Nanobody edits against a hemerythrin domain-containing protein

The target is a hemerythrin domain-containing protein from unclassified Minwuia, possibly a single domain of it.

Target sequence: MTAQMTAEADSESSFRAEHDLIRAVCDRLEAIADALPVVPRRESFSELITLLQFGIPAHCRHEEAALKEALGRSKEGQAWLRQAAGLIIEEHHDNETIMLELAEALEEYGTRQDPARADALGYLIRHFFSQMRRHMAWEDQVIAELRLIRR

Starting nanobody, numbered sequentially along the chain: QVQLVESGGGSVQAGGSLRLSCAASGNKYPLIAMGWFRQGPGKEREGVASILSINGTTYYTDSVKGRFTISQDNAKNTIYLQMNSLKPEDTAMYFCAGNYALVGRYLDRSSMDYWGRGTQVTVSS

Structure prediction before any mutation:
Amino acid sequence: MTAQMTAEADSESSFRAEHDLIRAVCDRLEAIADALPVVPRRESFSELITLLQFGIPAHCRHEEAALKEALGRSKEGQAWLRQAAGLIIEEHHDNETIMLELAEALEEYGTRQDPARADALGYLIRHFFSQMRRHMAWEDQVIAELRLIRR
Amino acid sequence: QVQLVESGGGSVQAGGSLRLSCAASGNKYPLIAMGWFRQGPGKEREGVASILSINGTTYYTDSVKGRFTISQDNAKNTIYLQMNSLKPEDTAMYFCAGNYALVGRYLDRSSMDYWGRGTQVTVSS
């Protein structure tokens, strides 16, 4: 077992753990949407805003870097892997646009708590977690296939 | 700029207890992960315990499981490390660390972006 193989196995395990955390974020957002216009007094949007603005984008960069490295190491080049990487990057861009909108809406609602804006916030939350759940399900398959090829 | 300030270090007899604190400041948004690392004499810095703010998930290195407990306050700007049943091999400089990213393993030093200056823990026989 070389350090390279151990590092790659740790990377796949890291992505699964990262996806589980993002699923927990989606679950928390779903609970918030279900409770709107009410926001529990102990709930703070600051953590969610941090995750949307910094945490999840960093995860996306991590995945993109791993895909780029896998493509660079394989001179055989897999057409499906290049196409999958392109789709993943496109979906990351789309998701990050939604995340910026959601972070702004959460900051605004957390500041003013205007009940008239609760429906719009709820719709945006549900759009985000539905899209993110679908995206991660697809990525999990791509990551699993990548490991099979590297064996 | 995020600053992490540790406190609570000191000297204690084997079998004793200490409680470390780490306060974060200078950040507009709370850190997503915070944790404790340590560096003993002649050793590499190693992860001890970490906590994730989003769901309270904790991680512990095997040598401290059952003896050390990481926790955070309600504001999530401060973490604590309760160290019980201390052993001489726990002697080390203890560092607080944190990041904003959902990347890597949270007991791996390479996953942390911000570091405190450290607090010394010395456990005598």

All structures and binding outcomes here are computed predictions, not measurements.

Trial 1 makes Ile54→Phe and Asn55→Leu in the binder's CDR2. Ile54 lies against target Val25, Glu47 and Leu51, with a backbone hydrogen bond to Glu47, while Asn55 grazes target Leu21. Predicted binding is improved, and both edits enter the working design. Phe54 additionally reaches target Arg28 and Leu48, its backbone bond moving to Arg28, and Leu55 meets target Ala24 and Val25. Fuller coverage of this largely nonpolar helical surface probably outweighs a lost backbone bond between binder Leu102 and target Gly55, though neither edit can be credited alone.

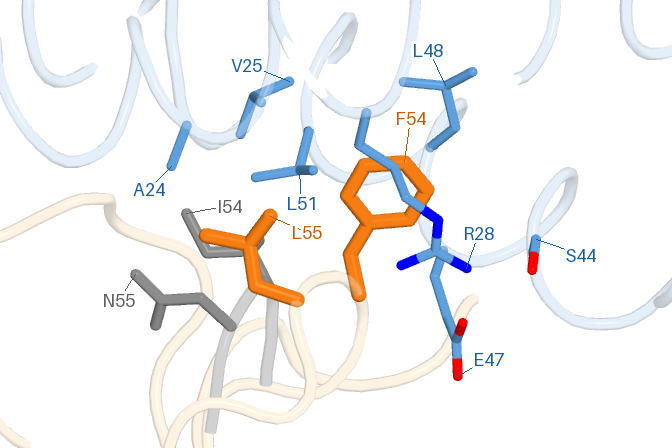
Ile54→Phe and Asn55→Leu near target Ala24, Val25, Arg28 and Leu51, with old side chains gray, new ones orange and target residues blue. In every panel, a dashed line is a polar contact in that particular model; the text counts only contacts that most of the models share.

Trial 2 tests Pro30→Leu and Ile32→Trp in CDR1. Pro30 rests on target Ser46 and Glu47 and bonds through its backbone to Thr50; Ile32 contacts target Thr50 and Leu51. The variant is far less likely to bind, by the model, and is dropped. No reliable pose emerges. Tryptophan may crowd the helix, and losing proline may loosen the loop.

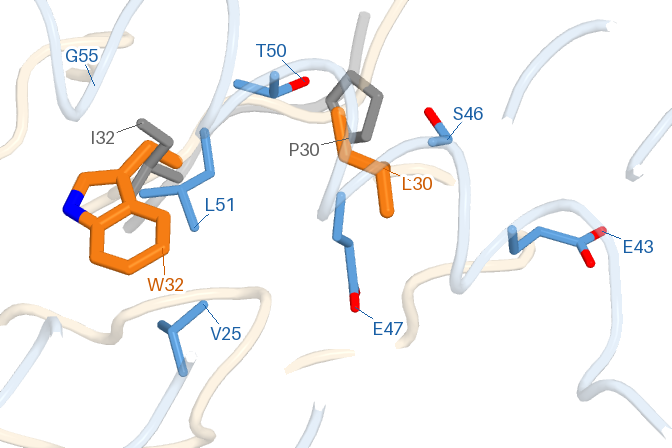
Pro30→Leu and Ile32→Trp beside target Ser46, Glu47, Thr50 and Leu51.

Trial 3 pairs Tyr29→Ala in CDR1 with Tyr59→Met in CDR2. Tyr29 covers target Ile49 and Thr50 and hydrogen-bonds to Glu107, whereas Tyr59 only brushes target Leu21. Predicted binding is reduced, so the working design stands. Ala29 retains only Thr50, and Met59 has no stable contact. Losing the ring and hydroxyl at 29 is the likelier cost, despite a new salt bridge from binder Lys76 to target Glu47.

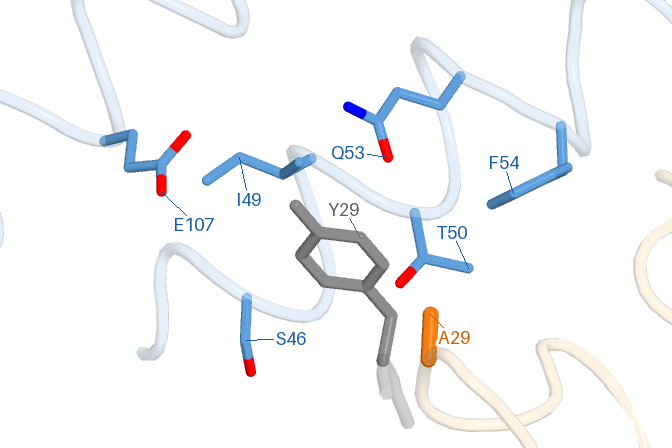
Tyr29→Ala near target Ile49, Thr50 and Glu107.

Trial 4 combines Pro30→Thr, at the contact with target Ser46 and Glu47, with Leu102→Glu in CDR3. Leu102 sits among target Leu21, Ile22, Leu51 and Gly55. Predicted binding is sharply reduced, and neither edit is kept. The complex cannot be placed with confidence, plausibly because a carboxylate gives up water here without finding a compensating partner.

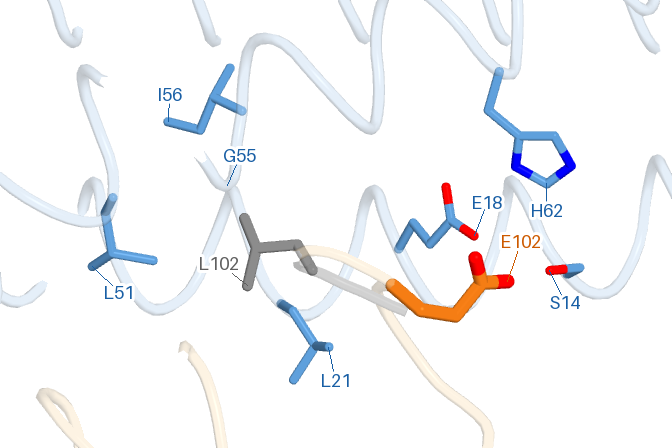
Leu102→Glu, laid onto the earlier design's pose, near target Leu21, Leu51 and Gly55.

Trial 5 introduces Tyr29→Asn and Phe54→Lys, replacing the binder's rings on target Ile49 and Thr50 and on target Val25, Leu48 and Leu51, respectively. The model finds binding much less likely, and the pair is discarded. The pose is uncertain. Both edits remove nonpolar surface, and lysine may also be repelled by target Arg28.

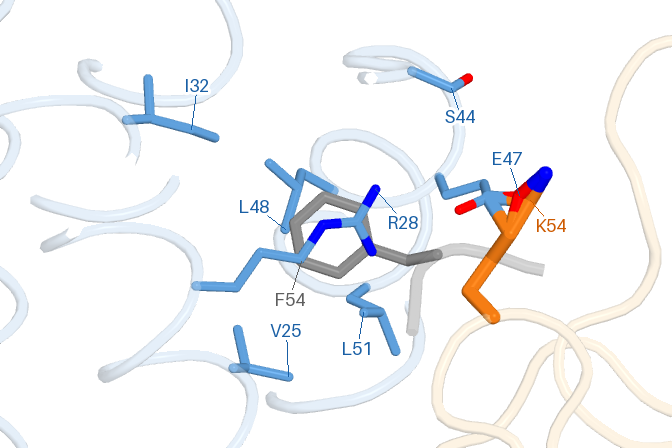
Phe54→Lys near target Val25, Arg28, Leu48 and Leu51.

Trial 6 joins Tyr59→Met, at the edge of target Leu21, to Tyr100→Arg in CDR3. Tyr100 lies on target Thr50 and Phe54 and forms a backbone-to-backbone hydrogen bond with target Gly55. Predicted binding is greatly reduced, and the edits are set aside. Arg100 preserves those contacts, Met59 makes no lasting one, and binder Lys28 gains a salt bridge to target Glu107. The contacts do not explain the drop, although arginine may suit the target's phenyl ring less well than tyrosine does.

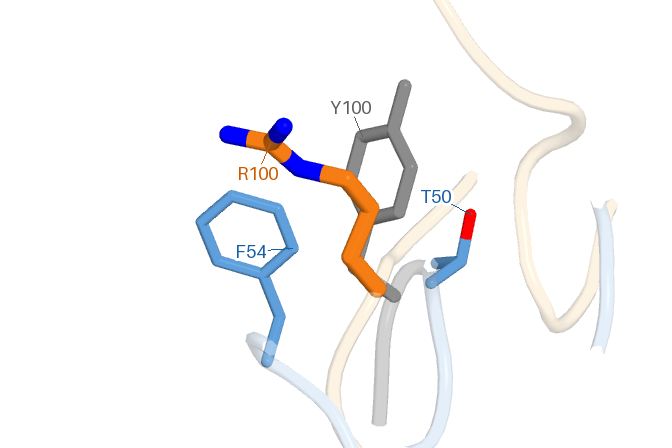
Tyr100→Arg beside target Thr50 and Phe54.

Trial 7 makes Leu102→Gln and Tyr106→Trp in CDR3. Leu102 occupies the patch around target Leu21 and Leu51, and Tyr106 skims target Leu21. This variant is far less likely to bind, by the model, and is not retained. It has no dependable pose. Even an uncharged polar group may be costly at 102, though tryptophan's bulk could contribute.

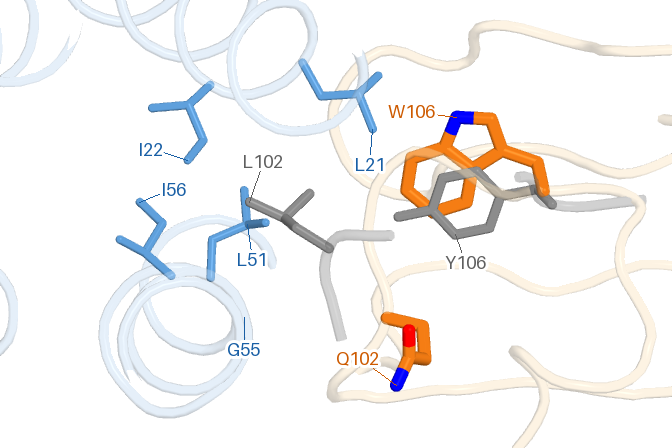
Leu102→Gln and Tyr106→Trp, laid onto the earlier design's pose, near target Leu21, Ile22 and Leu51.

Trial 8 tests Tyr29→Gln and Leu55→Asn. Tyr29 spans target Ile49, Thr50 and Glu107, and Leu55 covers target Ala24 and Val25. A large reduction in predicted binding leaves the working design as it is. The model settles on no clear arrangement, perhaps because amides shield these nonpolar spots poorly. Since the starting design carries Asn55, suspicion falls more on Gln29.

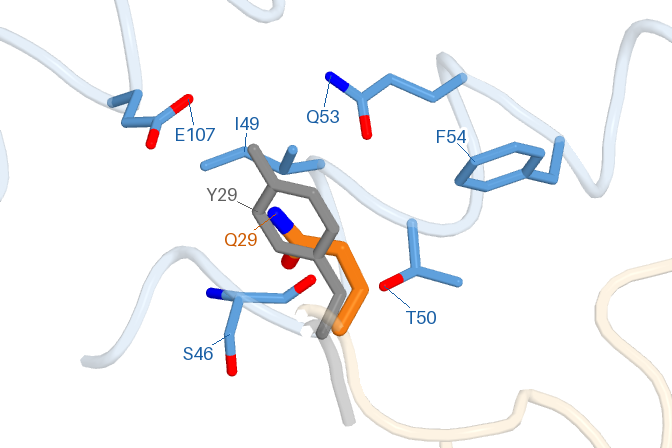
Tyr29→Gln near target Ile49, Thr50 and Glu107.

Trial 9 pairs Pro30→Ser with Phe54→Val. Pro30 touches target Ser46 and Glu47, and binder Phe54 stretches from target Val25 to Leu51. Predicted binding is reduced, and both are dropped. Ser30 hydrogen-bonds to target Ser46 and keeps the backbone bond to Thr50. Val54 holds Glu47 and the backbone bond to Arg28 but loses Val25, Leu48 and Leu51, suggesting it is too short to fill the site.

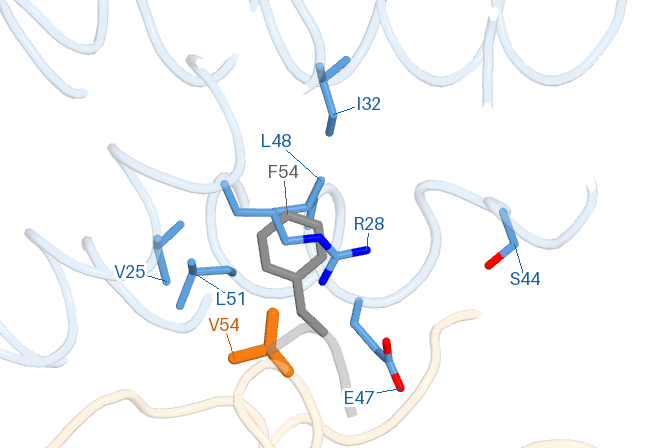
Phe54→Val near target Val25, Arg28, Glu47 and Leu51.

Trial 10 introduces Ile32→Val in CDR1 and Val103→Thr in CDR3. Ile32 contacts target Thr50 and Leu51, while Val103 only grazes target Glu18 and Leu21. The variant is more likely to bind, by the model, and becomes the working design. Val32 keeps the same partners, Thr103 brushes Glu18, and binder Leu102 regains its backbone bond to target Gly55. The smaller side chain at 32 may let the loops seat better, or threonine may suit the polar rim; the effects are not separated.

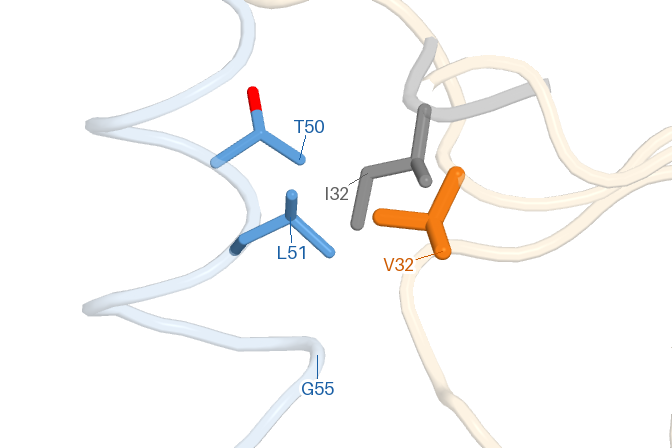
Ile32→Val beside target Thr50, Leu51 and Gly55.

Trial 11 makes Leu102→Tyr and Arg105→Val. Leu102 rests on target Leu21 and bonds to the backbone of Gly55; Arg105 has no consistent partner. Predicted binding is much reduced, and the pair is rejected. No trustworthy pose remains. Tyrosine may be too large for a site that accommodates leucine.

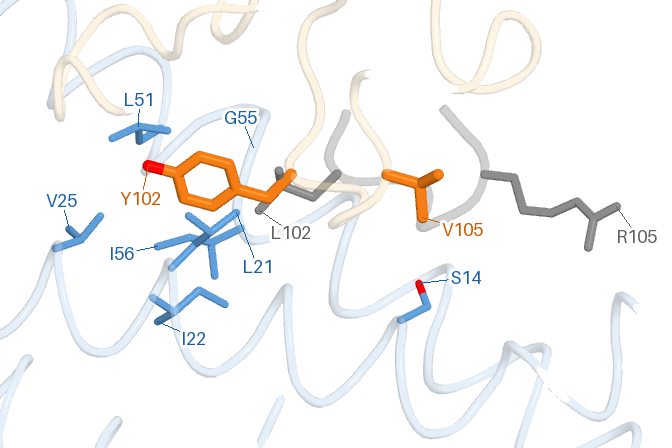
Leu102→Tyr and Arg105→Val near target Leu21, Leu51 and Gly55.

Trial 12 tests Phe54→Leu and Leu55→Gly. Binder Phe54 contacts target Val25, Arg28, Glu47, Leu48 and Leu51, and Leu55 now lies on target Leu21 and Ala24. By the model, binding becomes far less likely, so neither edit is carried forward. The pose is unresolved. Shrinking both side chains probably strips away nonpolar contact, and glycine may make CDR2 more mobile.

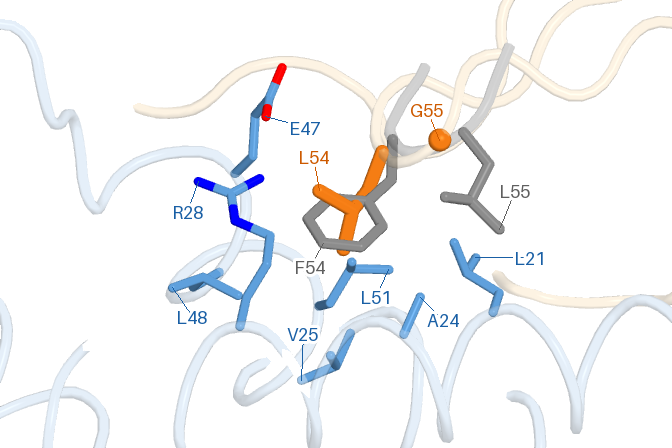
Phe54→Leu and Leu55→Gly near target Leu21, Ala24, Val25 and Leu51.

Trial 13 combines Ala33→Val in CDR1 with Tyr100→Phe. Ala33 makes no stable target contact, while Tyr100 lies on target Thr50 and Phe54 and bonds to Gly55. Predicted binding is improved, and the working design takes both edits. Phe100 keeps the same contacts, so the hydroxyl appears dispensable, and Val33 stays off the target. At target Glu47, a hydrogen bond from binder Asn74 gives way to one from the binder's Phe54 backbone. These contacts do not clearly explain the gain; Val33 might support the loops from within.

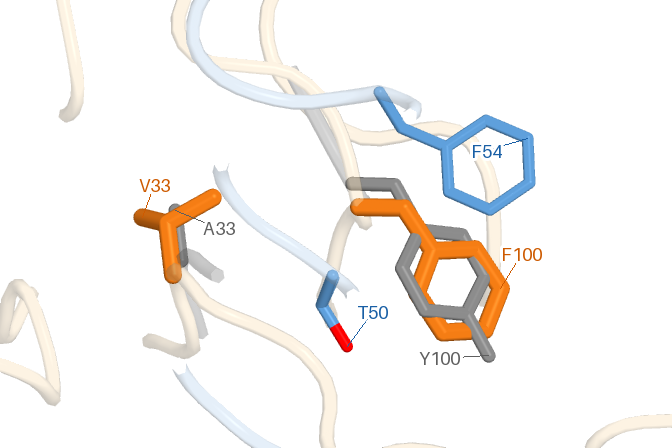
Tyr100→Phe and Ala33→Val, with target Thr50 and Phe54.

Trial 14 makes Phe100→His and Tyr106→Lys. Phe100 covers target Thr50 and Phe54, and Tyr106 now both touches and hydrogen-bonds to target Glu18. Predicted binding is strongly reduced, and the edits are discarded. The model cannot place the binder reliably. Histidine may be too polar and small here, and lysine's possible attraction to Glu18 seems insufficient to compensate.

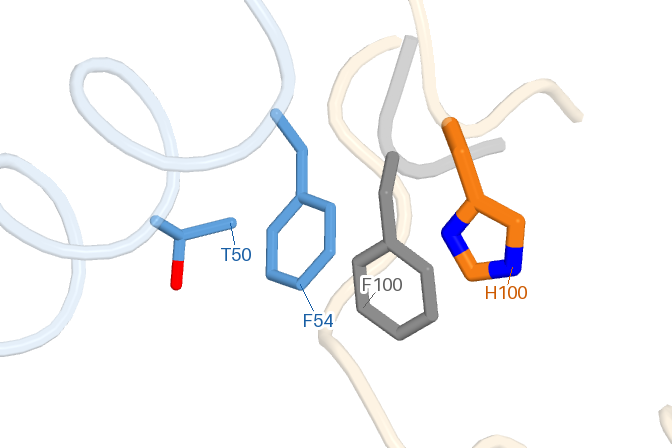
Phe100→His beside target Thr50 and Phe54.

Trial 15 pairs Leu55→Lys with Leu107→Tyr in CDR3. Leu55 covers target Leu21 and Ala24, whereas binder Leu107 has no persistent target contact. The variant is much less likely to bind, by the model, and is dropped. Its pose is uncertain. A charge may fit this nonpolar spot poorly despite nearby target Asp20, or Tyr107 may disturb the loop.

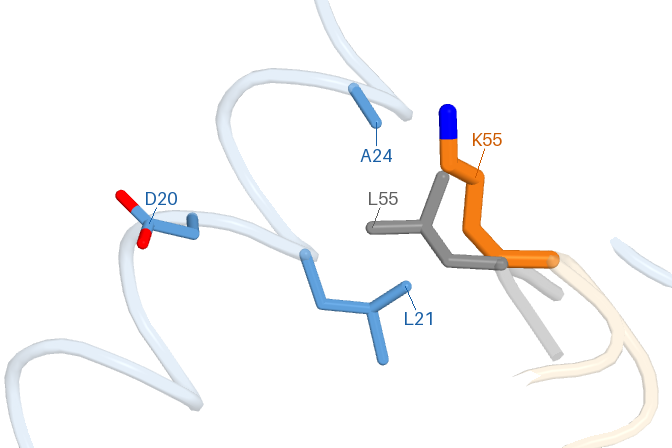
Leu55→Lys near target Asp20, Leu21 and Ala24.

Trial 16 tests Tyr29→Ile and Val32→Phe. Tyr29 touches target Ser46 and Ile49 and hydrogen-bonds to Glu107; Val32 meets target Thr50 and Leu51. Predicted binding is greatly reduced, and the working design is retained. No convincing pose is found. Isoleucine cannot supply the side-chain hydrogen bond, and phenylalanine, like tryptophan earlier, may overfill position 32.

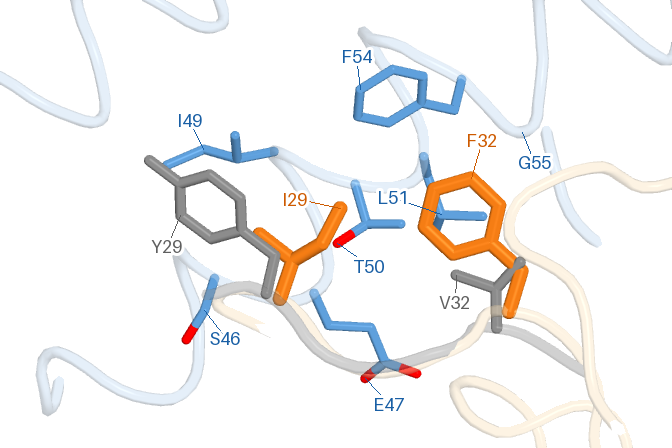
Tyr29→Ile and Val32→Phe, laid onto the earlier design's pose, near target Ile49, Thr50 and Leu51.

Trial 17 introduces Phe54→Ile and Thr103→Val, both starting residues. Binder Phe54 now also reaches target Leu21 and Ala24, and Thr103 contacts target His62 and bonds to it through the backbone. The model rates binding far less likely, and neither edit is kept. The pose is unreliable. Isoleucine probably covers less than the ring, but both residues fit the starting complex, so their cost seems to depend on the intervening edits.

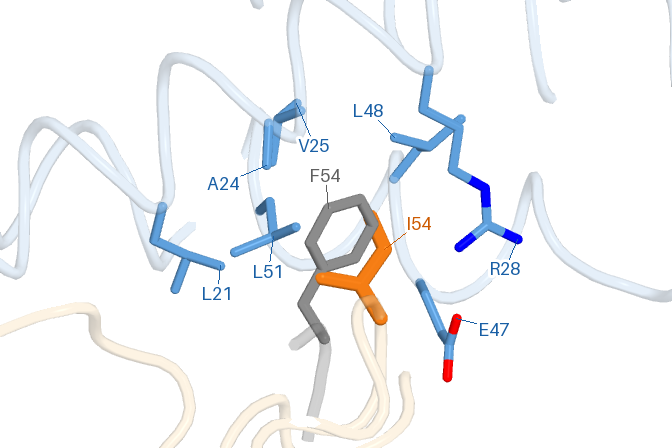
Phe54→Ile near target Leu21, Val25, Leu48 and Leu51.

Trial 18 makes Phe54→Tyr and Leu102→Pro. Binder Phe54 is surrounded by target residues including Val25, Leu48 and Leu51; Leu102 contacts target Leu21 and Leu51 and makes backbone bonds to Gly55 and His59. Predicted binding is sharply reduced, and the pair is set aside. No pose is well supported. Proline lacks a backbone NH and could distort CDR3, while tyrosine may bury an unpaired hydroxyl.

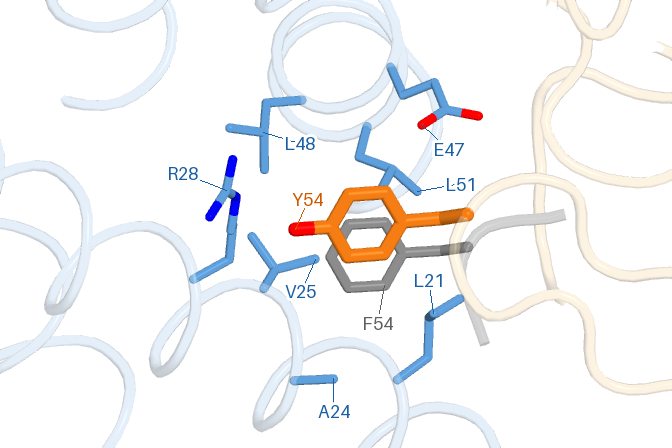
Phe54→Tyr near target Val25, Arg28, Leu48 and Leu51.

The best design overall comes from trial 13 and carries Ile32→Val, Ala33→Val, Ile54→Phe, Asn55→Leu, Tyr100→Phe and Val103→Thr. Its interface is confidently modelled, and its predicted binding is greatly improved over the start.

Final sequence: QVQLVESGGGSVQAGGSLRLSCAASGNKYPLVVMGWFRQGPGKEREGVASILSFLGTTYYTDSVKGRFTISQDNAKNTIYLQMNSLKPEDTAMYFCAGNFALTGRYLDRSSMDYWGRGTQVTVSS

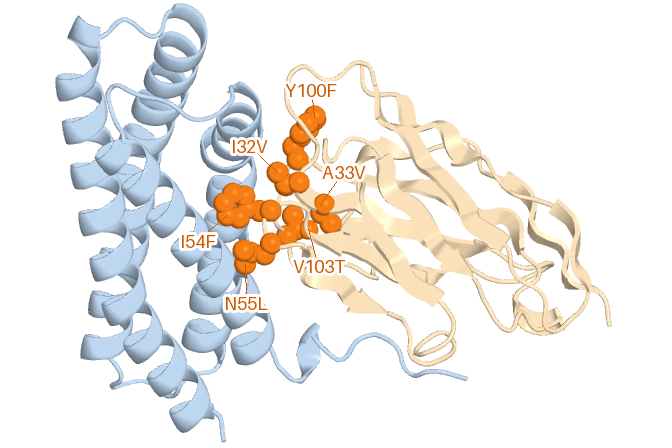
The final complex, target pale blue and binder pale orange, with side chains that differ from the start as orange spheres.

The predictions favor a closely fitted nonpolar core on the target's helices. On the binder, this means phenylalanine at 54 against target Val25, Leu48 and Leu51, leucine at 55 over target Leu21 and Ala24, and leucine at 102 beside target Leu21 and Leu51. They also favor phenylalanine at 100 on target Thr50 and Phe54, proline at 30 and a compact aliphatic residue at 32. The backbones of binder residues 100 and 102 bond to target Gly55. Polar contacts line the rim: binder Lys28 and Tyr29 with target Glu107, binder Ser53 and Lys76 with target Glu47, binder Thr103 with target His62, and binder Tyr106 with target Glu18.

The predictions disfavor charged or polar side chains at binder positions 54, 55, 100 and 102 in place of the nonpolar ones, smaller residues at 54, rings at 32, tyrosine or proline at 102, and loss of Tyr29. Because every trial changes a pair of residues, each single-position preference remains an inference.